The starting design is an antibody Fv directed at a DUF1353 domain-containing protein. It sits with its heavy CDR3 at the centre of the interface, flanked by the other heavy loops and all the light loops.

Target sequence: MARILTKLINVDIDYAYSQIHEPFVVQLDELKKAGLADTITIPAGFVHDYESVPLFKGTSKTGGVVHDYLCRADSVPLVTKKLAADCYFEVMESSDQTKATGKLQLARFWLRRWAKYVVVVVAPGYFHKHKVLATYEEMAG

Starting design: VH: EVQLVQSGAEVKKPGSSVKVSCKASGYTFTKSWMHWVRQAPGQGLEWIGEILPSKGITKYNQKFKDRATLTVDKSTSTAYMELSSLRSEDTAVYYCARTLLFYYPYGLAVWGQGTLVTVSS VL: DIQMTQSPSSVSASVGDRVTITCKASQSIQYNLAWYQQKPGKSPKLLIYKGGTLQSGVPSRFSDSGSGTDFTLTISSLQPEDFATYFCQQSFDYPLTFGGGTKVEIK

The two are predicted to dock like this:
């Protein structure tokens, strides 16, 4: 189960993207299982779109931020595509368990969580695709 | 080209306020954070805060939050930094600056020429 | 606040020398460091940011290394135009903070 160690402080900057305003710290069992440091700290100023898959945009803000970060070629630690997806699943699972009000909703969240996981695992474009050198002018135009 | 052009030098008395302007050109002013940084004589650089012009959202260095006010005029693509209750230790060159990179909002790539503010009795 | 400590405070060097400047953060900032050059009476100029990326127009003789807390700026062969003050800056957390600077002077 993921442990969210700090509050996600987020500011919308345009129609598609947001920026975090404080370092966001998450402890992830999947990183520990992989023999990596089990805590990530996403730096202040990180720009993300919450979800890598548009059809699921906004359905798990915390999971989307973690996945977007771990898909970067400059994440700390560096992870595989599958490990980034496994961490995404773990964060969504933790969030879904705190939000569910009964067994039926837990089952619906489980199905949605697996649907999101399958998309991010199989989608070829999302793991290495956030350009780190894109300018505001390039993104605005 | 991207340019940041600041207002001219000012001499102020203790207890007064100063408002420095920074006119931006060559980019989409409303979609990029504008930063303010100062440099006292013989000292290093000190971050004052930032503003997102499109939404007026600000983040201040806690040291300045009670005295500094960042604003923008979107119609003229101009950012303003106002510092109130001036003291002699506020004597510094004040810079506006911005980043160019979207996914890497680190590093202030474009700087204004600086505005010397002198606070003296 | 994250404190940035630069050393040395000044360096006396000749054209062609290799110059090394260090910057230490009071806590891990991962790779979130930038380097600036400032000449007297001028605004700072961005040289390098996160991951050793050179700003456009910056000569390849400038490089950096390090991660976490300890960082190094290297000028591989000092040129006459490189005599200036150099600052590091972290962008890991607010407030953004700068090192105290290192003045590179002609010997």
């Amino acid at each position: 189960m993921a442990r969210i160690l700090t509050k996600l402080i987020n500011v919308d900057i345009d129609y598609a993207y947001s920026q975090i305003h404080e370092p966001f710290v998450v402890q992830l069992d999947e990183l520990k299982k992989a023999g990596l440091a089990d805590t990530i700290t996403i730096p202040a100023g990180f720009v993300h779109d919450y979800e890598s898959v548009p059809l699921f945009k906004g359905t798990s803000k915390t999971g989307g931020v973690v996945h977007d970060y771990l898909c970067r070629a400059d994440s700390v630690p560096l992870v595989t595509k599958k490990l980034a997806a496994d961490c995404y699943f773990e964060v969504m699972e933790s969030s879904d368990q705190t939000k569910a009000t009964g067994k039926l909703q837990l089952a619906r969240f489980w199905l949605r969580r697996w649907a999101k996981y399958v998309v991010v695992v199989v989608a070829p474009g999302y793991f290495h695709k956030h350009k780190v050198l894109a300018t505001y002018e390039e993104m605005a135009g | 080209e991207v340019q940041l052009v600041q207002s001219g030098a000012e001499v102020k008395k203790p207890g007064s306020s100063v408002k420095v302007s920074c006119k931006a050109s060559g980019y989409t002013f409303t979609k990029s954070w504008m930063h303010w940084v100062r440099q006292a004589p013989g000292q290093g650089l000190e971050w004052i805060g930032e503003i997102l012009p499109s939404k007026g959202i600000t983040k201040y260095n806690q040291k300045f939050k009670d005295r500094a006010t960042l604003t923008v005029d979107k119609s003229t693509s101009t950012a303003y930094m106002e510092l109130s209750s001036l003291r002699s230790e506020d004597t510094a060159v004040y810079y506006c600056a911005r980043t160019l990179l979207f996914y890497y909002p680190y590093g202030l790539a474009v700087w204004g020429q600086g505005t010397l503010v002198t606070v003296s009795s | 606040d994250i404190q940035m400590t630069q050393s040395p405070s000044s360096v006396s060097a000749s054209v062609g020398d290799r110059v090394t400047i260090t910057c230490k953060a009071s806590q891990s900032i991962q790779y979130n460091l930038a380097w600036y050059q400032q000449k007297p009476g001028k605004s700072p100029k961005l040289l390098i940011y996160k991951g050793g990326t050179l700003q456009s127009g910056v000569p390849s003789r400038f490089s950096d290394s390090g991660s976490g807390t300890d960082f190094t700026l290297t000028i591989s062969s000092l040129q006459p135009e490189d005599f200036a003050t150099y600052f590091c800056q972290q962008s890991f957390d607010y407030p953004l903070t700068f090192g105290g600077g290192t003045k590179v002077e002609i010997k």

All structures and outcomes here are computed predictions rather than measurements, and real binding may differ. Residues are numbered sequentially along each chain, not by an antibody scheme.

Heavy F102 and Y103 lie on a largely hydrophobic patch that includes target Y17, V47, Y136 and M139, while heavy R98 forms a salt bridge with target E137. Heavy CDR2 covers target V11 and I13, and light CDR3 meets target H21, P23, T41, P43 and A44. Each variant is made from, and compared with, the best design so far, called the baseline.

## Variant 1: light Y49V

The framework change light Y49V lowers predicted affinity. The tyrosine only grazes target L133, yet with valine the complex cannot be placed reliably. So small a contact hardly explains the loss; the ring may instead support the neighbouring loops.

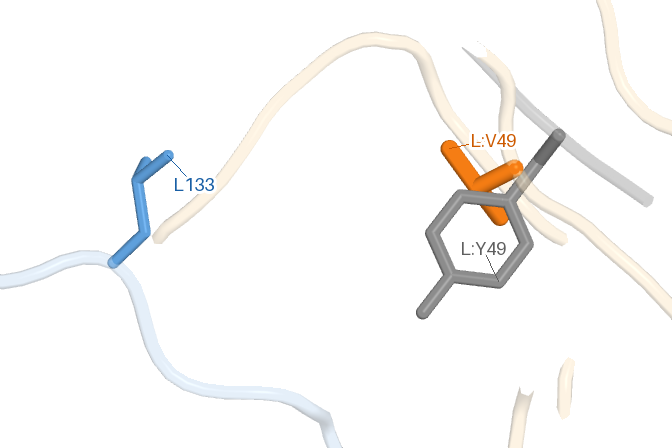
Light Y49V beside target L133, with the old side chain in gray, the new one in orange and the target in blue. Each close-up shows one of several predicted models, with close polar atoms joined by dashes; the text counts only contacts that most of the models share.

## Variant 2: heavy I57V

Predicted affinity is higher with heavy I57V, which becomes the baseline. Isoleucine at this CDR2 position rests on target V11, whereas valine, a carbon shorter, rests on target I13. Light Y94 also gains a hydrogen bond to target Q19. The smaller side chain may let the Fv settle more favorably while keeping a hydrophobic contact.

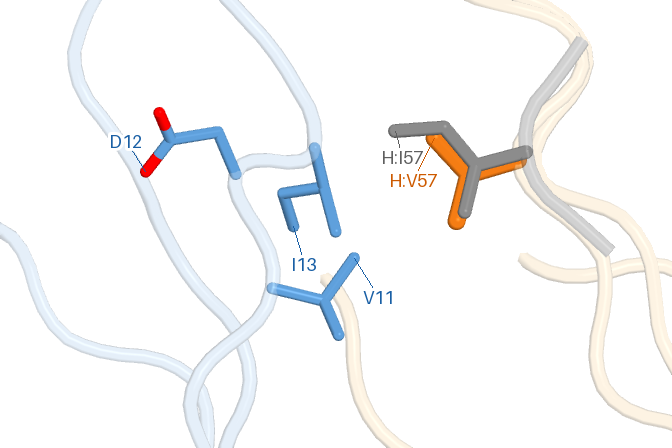
Heavy I57V with target V11, D12 and I13, the old binder laid onto the new pose.

## Variant 3: heavy R98L

Heavy R98L, at the base of CDR3, gives lower predicted affinity. In this baseline the arginine merely brushes target Y136. Leucine finds no stable partner, and heavy K59 loses its contact with target H21. The arginine's length or charge may help position the loop.

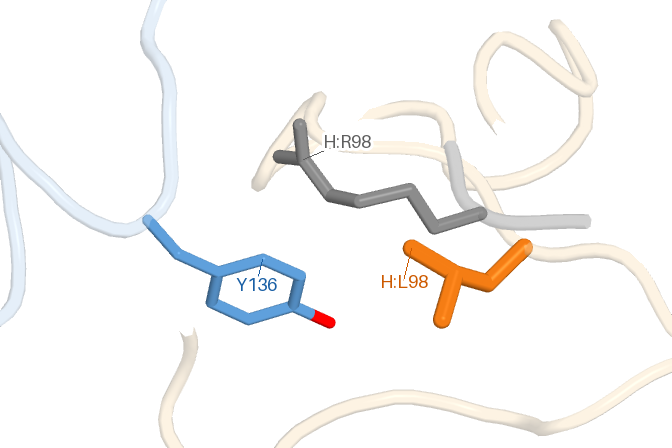
Heavy R98L near target Y136.

## Variant 4: heavy R98D and light Y94G

With heavy R98D and light Y94G together, predicted affinity is far lower, and no dependable binding arrangement emerges. Glycine removes a light CDR3 tyrosine that hydrogen-bonds to target Q19 and lies against target H21, A44 and G45. Aspartate reverses the charge beside target Y136, near the acidic target E137. Either change could be costly, and their effects cannot be separated.

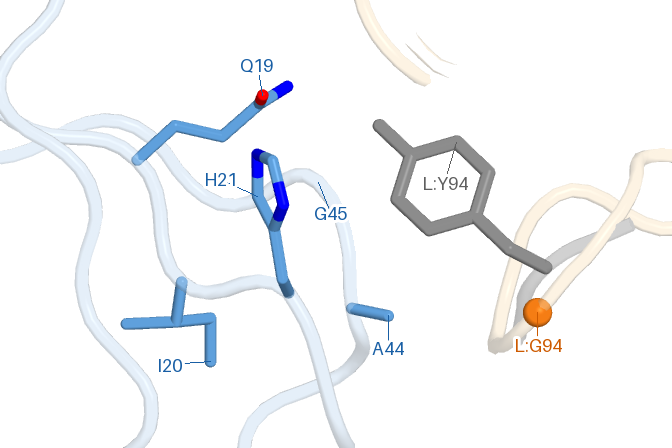
Light Y94G laid onto the earlier pose, with target Q19, H21, A44 and G45.

## Variant 5: light F92T

Light F92T sends predicted affinity far lower. This CDR3 phenylalanine covers target P23, T41 and P43, and its backbone hydrogen-bonds to that of target A44. With threonine, the Fv's placement becomes uncertain. Proline rings stack well against aromatic faces, and a short polar side chain probably cannot cover the same surface.

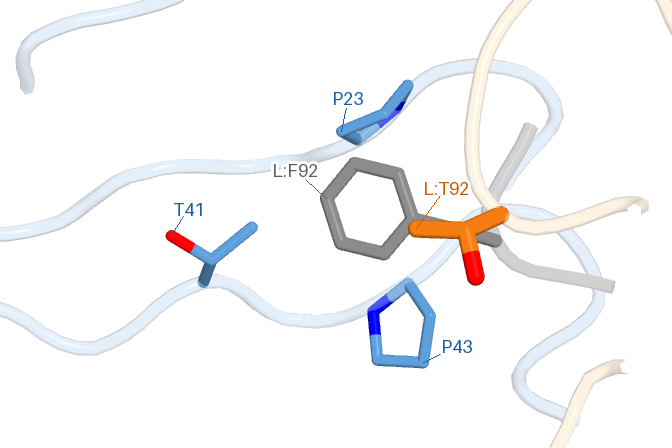
Light F92T with target P23, T41 and P43.

## Variant 6: heavy T99M and L101N

The CDR3 pair heavy T99M and L101N raises predicted affinity, and both changes enter the baseline. Methionine just reaches target Y136, where threonine has no steady contact. Asparagine trades leucine's packing on target T135 for glancing contacts with target L133 and Y136.

Elsewhere, heavy W33 gains packing on target V47, heavy R98 on target Y136 and heavy Y103 on target H130. In exchange, heavy K31 leaves target Y136, heavy K55 leaves target I13 and heavy F102 leaves target M139. The benefit may come from a reseated loop, but neither change can be credited alone.

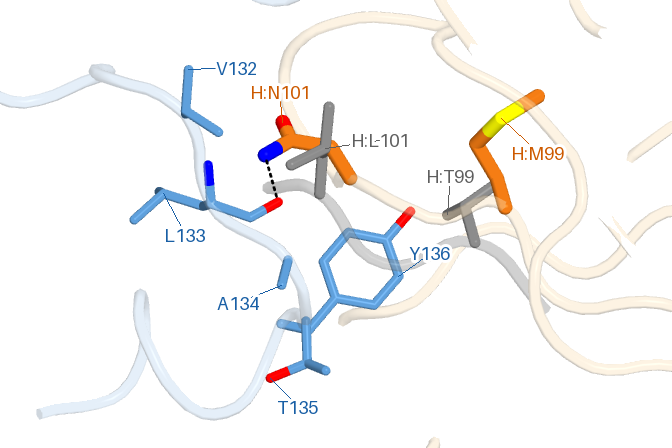
Heavy T99M and L101N along target V132 to Y136.

## Variant 7: heavy M99P and light Y31L

Combining heavy M99P with light Y31L lowers predicted affinity. Proline still skims target Y136, but leucine in light CDR1 scarcely reaches target V76, on which the tyrosine rests. Heavy W33 also loses target V47. Reduced coverage or a backbone constrained by proline could be responsible.

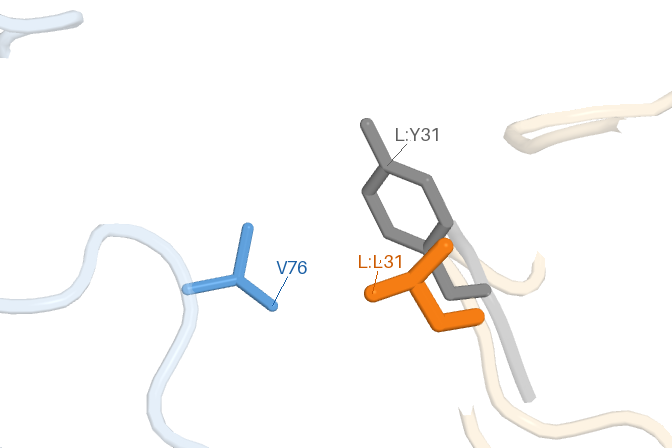
Light Y31L beside target V76.

## Variant 8: heavy L100I

Heavy L100I leaves predicted affinity about the same and is not carried forward. Leucine lies loosely along target L133 to Y136, while isoleucine packs against target T135 and makes a main-chain hydrogen bond with target Y136. Light Q30 and K50 gain contacts, but heavy Y103, heavy Y104 and light N32 lose others. The exchanges appear to cancel.

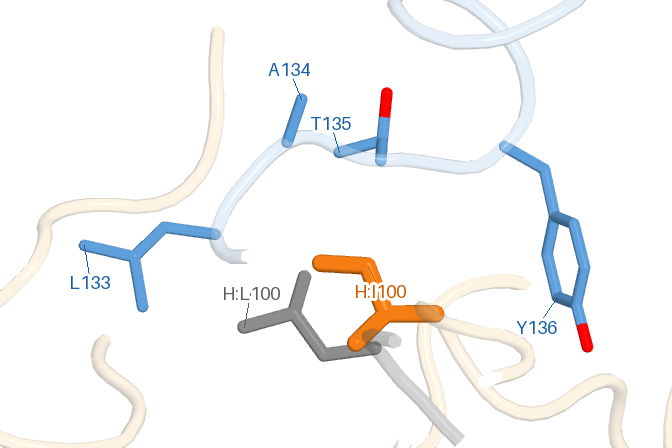
Heavy L100I along target L133, A134, T135 and Y136.

## Variant 9: heavy F102E

Predicted affinity is far lower with heavy F102E. The phenylalanine nestles against target Y17, V47 and Y136, and the glutamate variant has no well-defined placement. Burying a carboxylate here would probably cost its hydration without supplying a compensating charge.

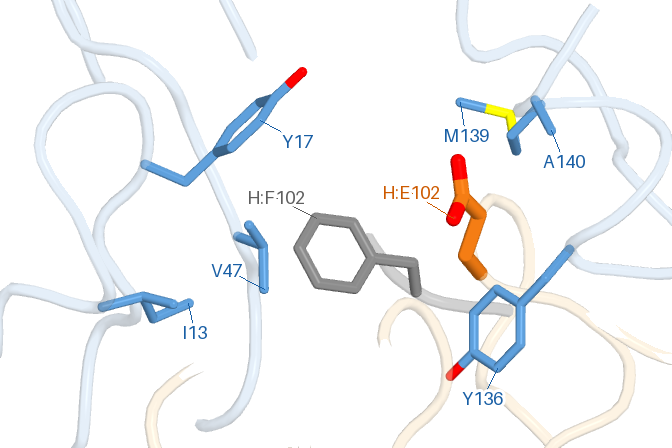
Heavy F102E laid onto the earlier pose, with target Y17, V47, Y136 and M139.

## Variant 10: heavy K55E

The CDR2 charge reversal heavy K55E makes predicted affinity far lower. Lysine lies against target D14, whereas with glutamate no convincing complex forms in the prediction. Repulsion between the acidic side chains is a likely cause.

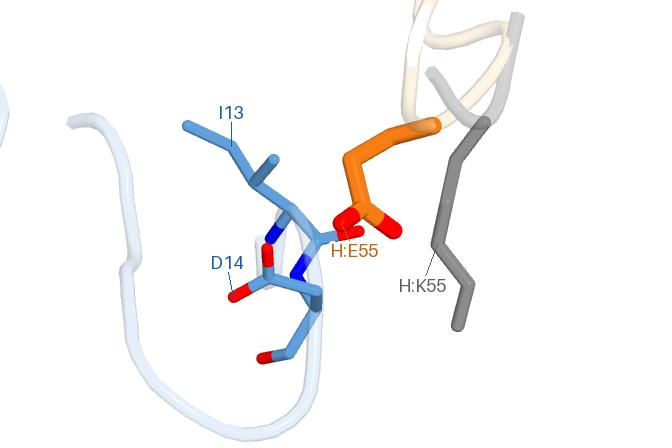
Heavy K55E laid onto the earlier pose, with target I13 and D14.

## Variant 11: heavy F102M

Heavy F102M results in lower predicted affinity. Methionine keeps target Y17 but gives up target V47 and Y136. Heavy L100, light Q30 and light K50 gain contacts, while heavy W33, R98 and Y103 lose some. The penalty is milder than with glutamate, suggesting that a hydrophobic chain partly satisfies this site and a broad ring fills it better.

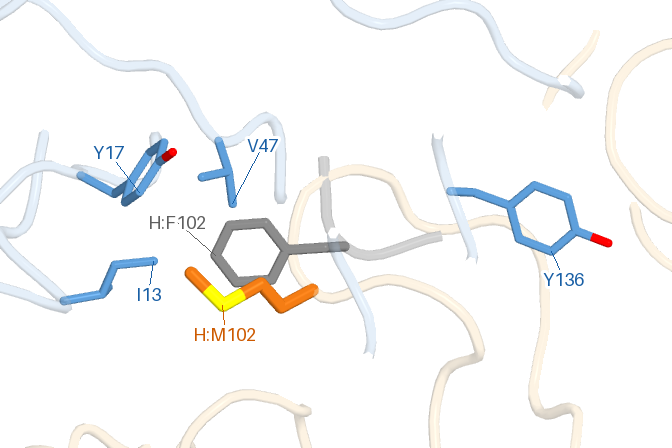
Heavy F102M with target I13, Y17, V47 and Y136.

## Variant 12: heavy R98A and light Y94R

For heavy R98A with light Y94R, predicted affinity is far lower, and the binding geometry is unresolved. In this baseline heavy R98 packs against target Y136 and pairs with target E137, which alanine cannot reproduce. Light Y94R replaces the ring and hydroxyl that engage target Q19, H21, A44 and G45 with a flexible cation. As in variant 4, either position may contribute.

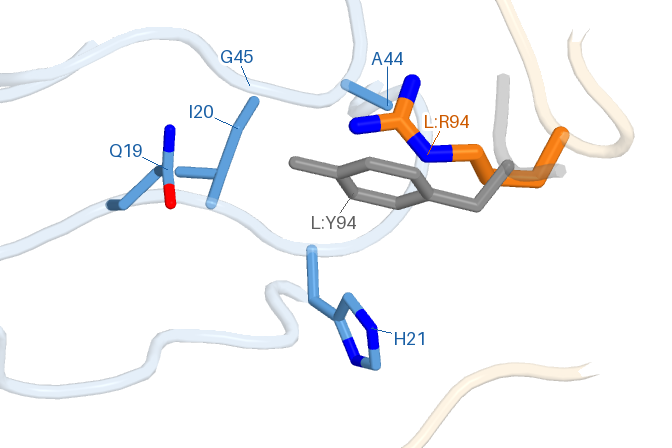
Light Y94R with target Q19, H21, A44 and G45.

## Variant 13: heavy Y104W and light F92L

Predicted affinity is essentially unchanged by heavy Y104W with light F92L, so the baseline stays. Tryptophan keeps target P43 and exchanges target F46 and R72 for Y69 and D74. Leucine loses target T41 but retains target P23, P43 and the backbone bond to target A44. Set beside light F92T, this suggests that hydrophobic bulk may suffice at light 92, although the paired changes could offset each other.

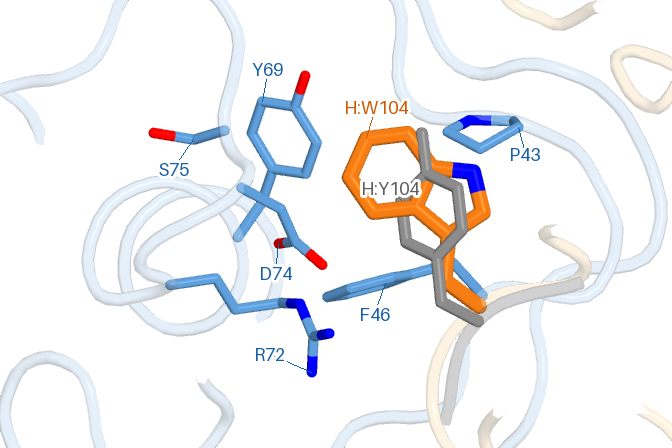
Heavy Y104W with target P43, F46, Y69, R72 and D74.

## Variant 14: heavy F29R

Heavy F29R yields higher predicted affinity and joins the baseline. Neither side chain at this CDR1 position makes lasting contact with the target. Nearby, however, heavy K31 now packs against and hydrogen-bonds to target Y17, and heavy K55 forms a salt bridge with target D14. Heavy L52 loses target I13, heavy Y103 loses target H130, and heavy R98 loses its salt bridge to target E137. The effect seems indirect, perhaps a reshaping of CDR1 once its usually buried phenylalanine is gone.

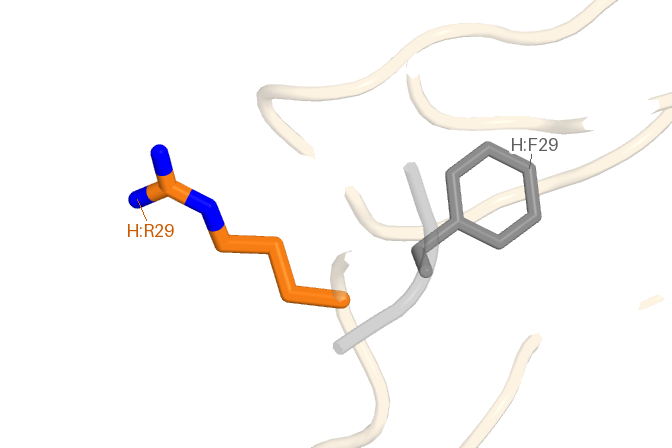
Heavy F29R, with no target residue close enough to be drawn.

## Variant 15: heavy Y103S

With heavy Y103S, predicted affinity is lower. Serine preserves the main-chain hydrogen bond to target V47 but loses the ring's packing on target Y17, V47 and M139. The Fv shifts, separating heavy K31 from target Y17 and heavy L100 and V110 from their contacts with target Y136. The backbone bond alone seems insufficient to hold the orientation.

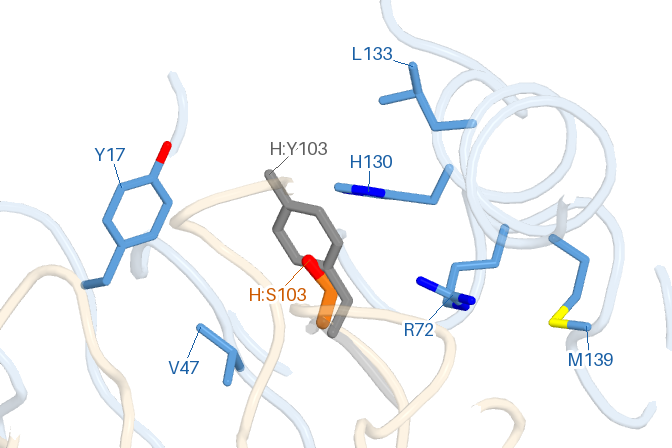
Heavy Y103S among target residues including Y17, V47 and M139.

## Variant 16: heavy F102G

Heavy F102G leaves predicted affinity far lower. Without the ring against target Y17 and V47, the Fv has no clear position. Glycine probably both empties the site and loosens the loop.

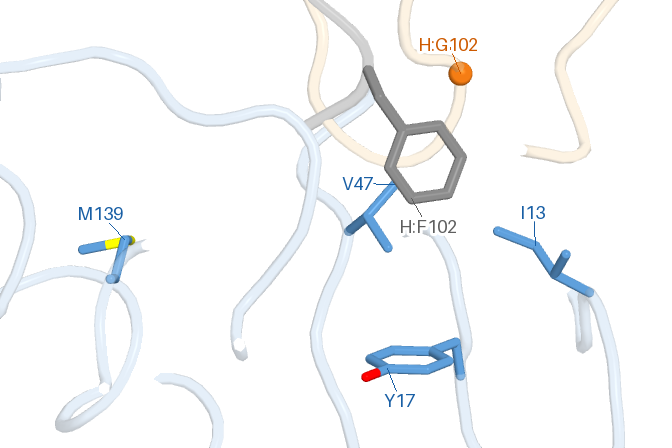
Heavy F102G with target I13, Y17, V47 and M139.

## Variant 17: heavy R98T and Y106R

Together, heavy R98T and Y106R give far lower predicted affinity. Threonine loses the arginine's packing on target Y136. Heavy Y106 hydrogen-bonds to target R72 and D74, but its replacement only grazes target A134 to Y136, possibly repelled by target R72. The Fv moves: heavy F102 gains target I13, while heavy K31 and E50 lose hydrogen bonds to target Y17 and Q19, respectively. Each change's share of the loss is unknown.

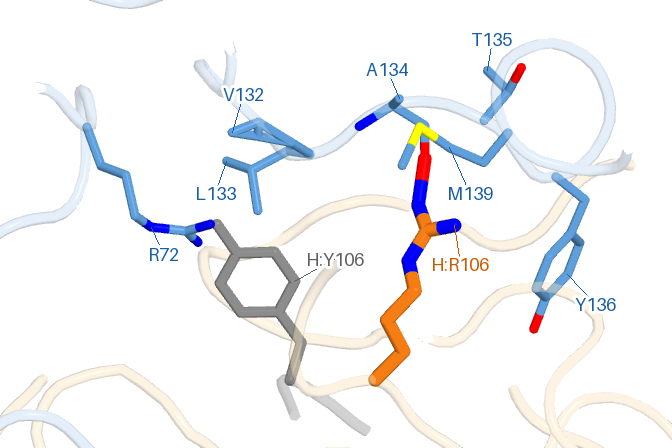
Heavy Y106R with target R72, V132 to Y136, and M139.

## The resulting design

The best design carries heavy F29R, I57V, T99M and L101N, with the light chain unchanged. Its predicted affinity is far higher than that of the start, and its modelled interface is moderately confident.

Final design: VH: EVQLVQSGAEVKKPGSSVKVSCKASGYTRTKSWMHWVRQAPGQGLEWIGEILPSKGVTKYNQKFKDRATLTVDKSTSTAYMELSSLRSEDTAVYYCARMLNFYYPYGLAVWGQGTLVTVSS VL: DIQMTQSPSSVSASVGDRVTITCKASQSIQYNLAWYQQKPGKSPKLLIYKGGTLQSGVPSRFSDSGSGTDFTLTISSLQPEDFATYFCQQSFDYPLTFGGGTKVEIK

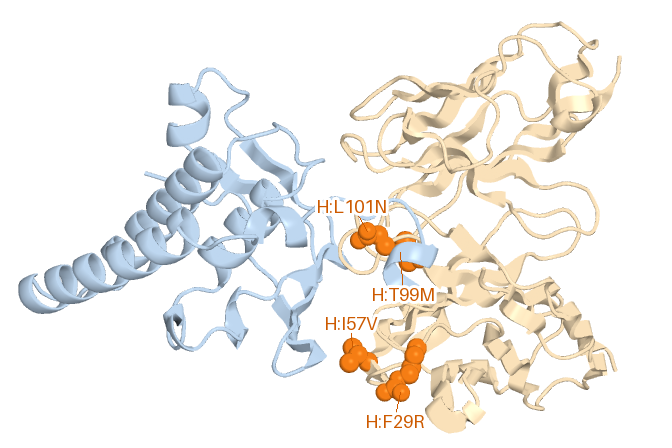
The whole final complex, with the target in pale blue, the binder in pale orange and side chains that differ from the start as orange spheres.

The predictions favor aromatic rings at heavy 102 and 103, covering target Y17, V47 and M139. They also favor a bulky hydrophobe at light 92 against target P23 and P43, lysine over glutamate at heavy 55 opposite target D14, and arginine at heavy 98 beside target Y136, even without its salt bridge. Tyrosines at light 94 and heavy 106 supply hydrogen bonds to target Q19 and to target R72 and D74, respectively, though the evidence for keeping them comes only from paired changes.

Predicted gains arise around this core: valine at heavy 57 against target I13, and changes in heavy CDR1 and CDR3 that touch the target little or not at all. Similar side chains appear tolerated at heavy 100 and, less certainly, heavy 104. The changes to avoid are shrinking the central rings, placing an acid on the hydrophobic patch or opposite target D14, and trimming residues such as light Y49 merely because their direct contact looks slight.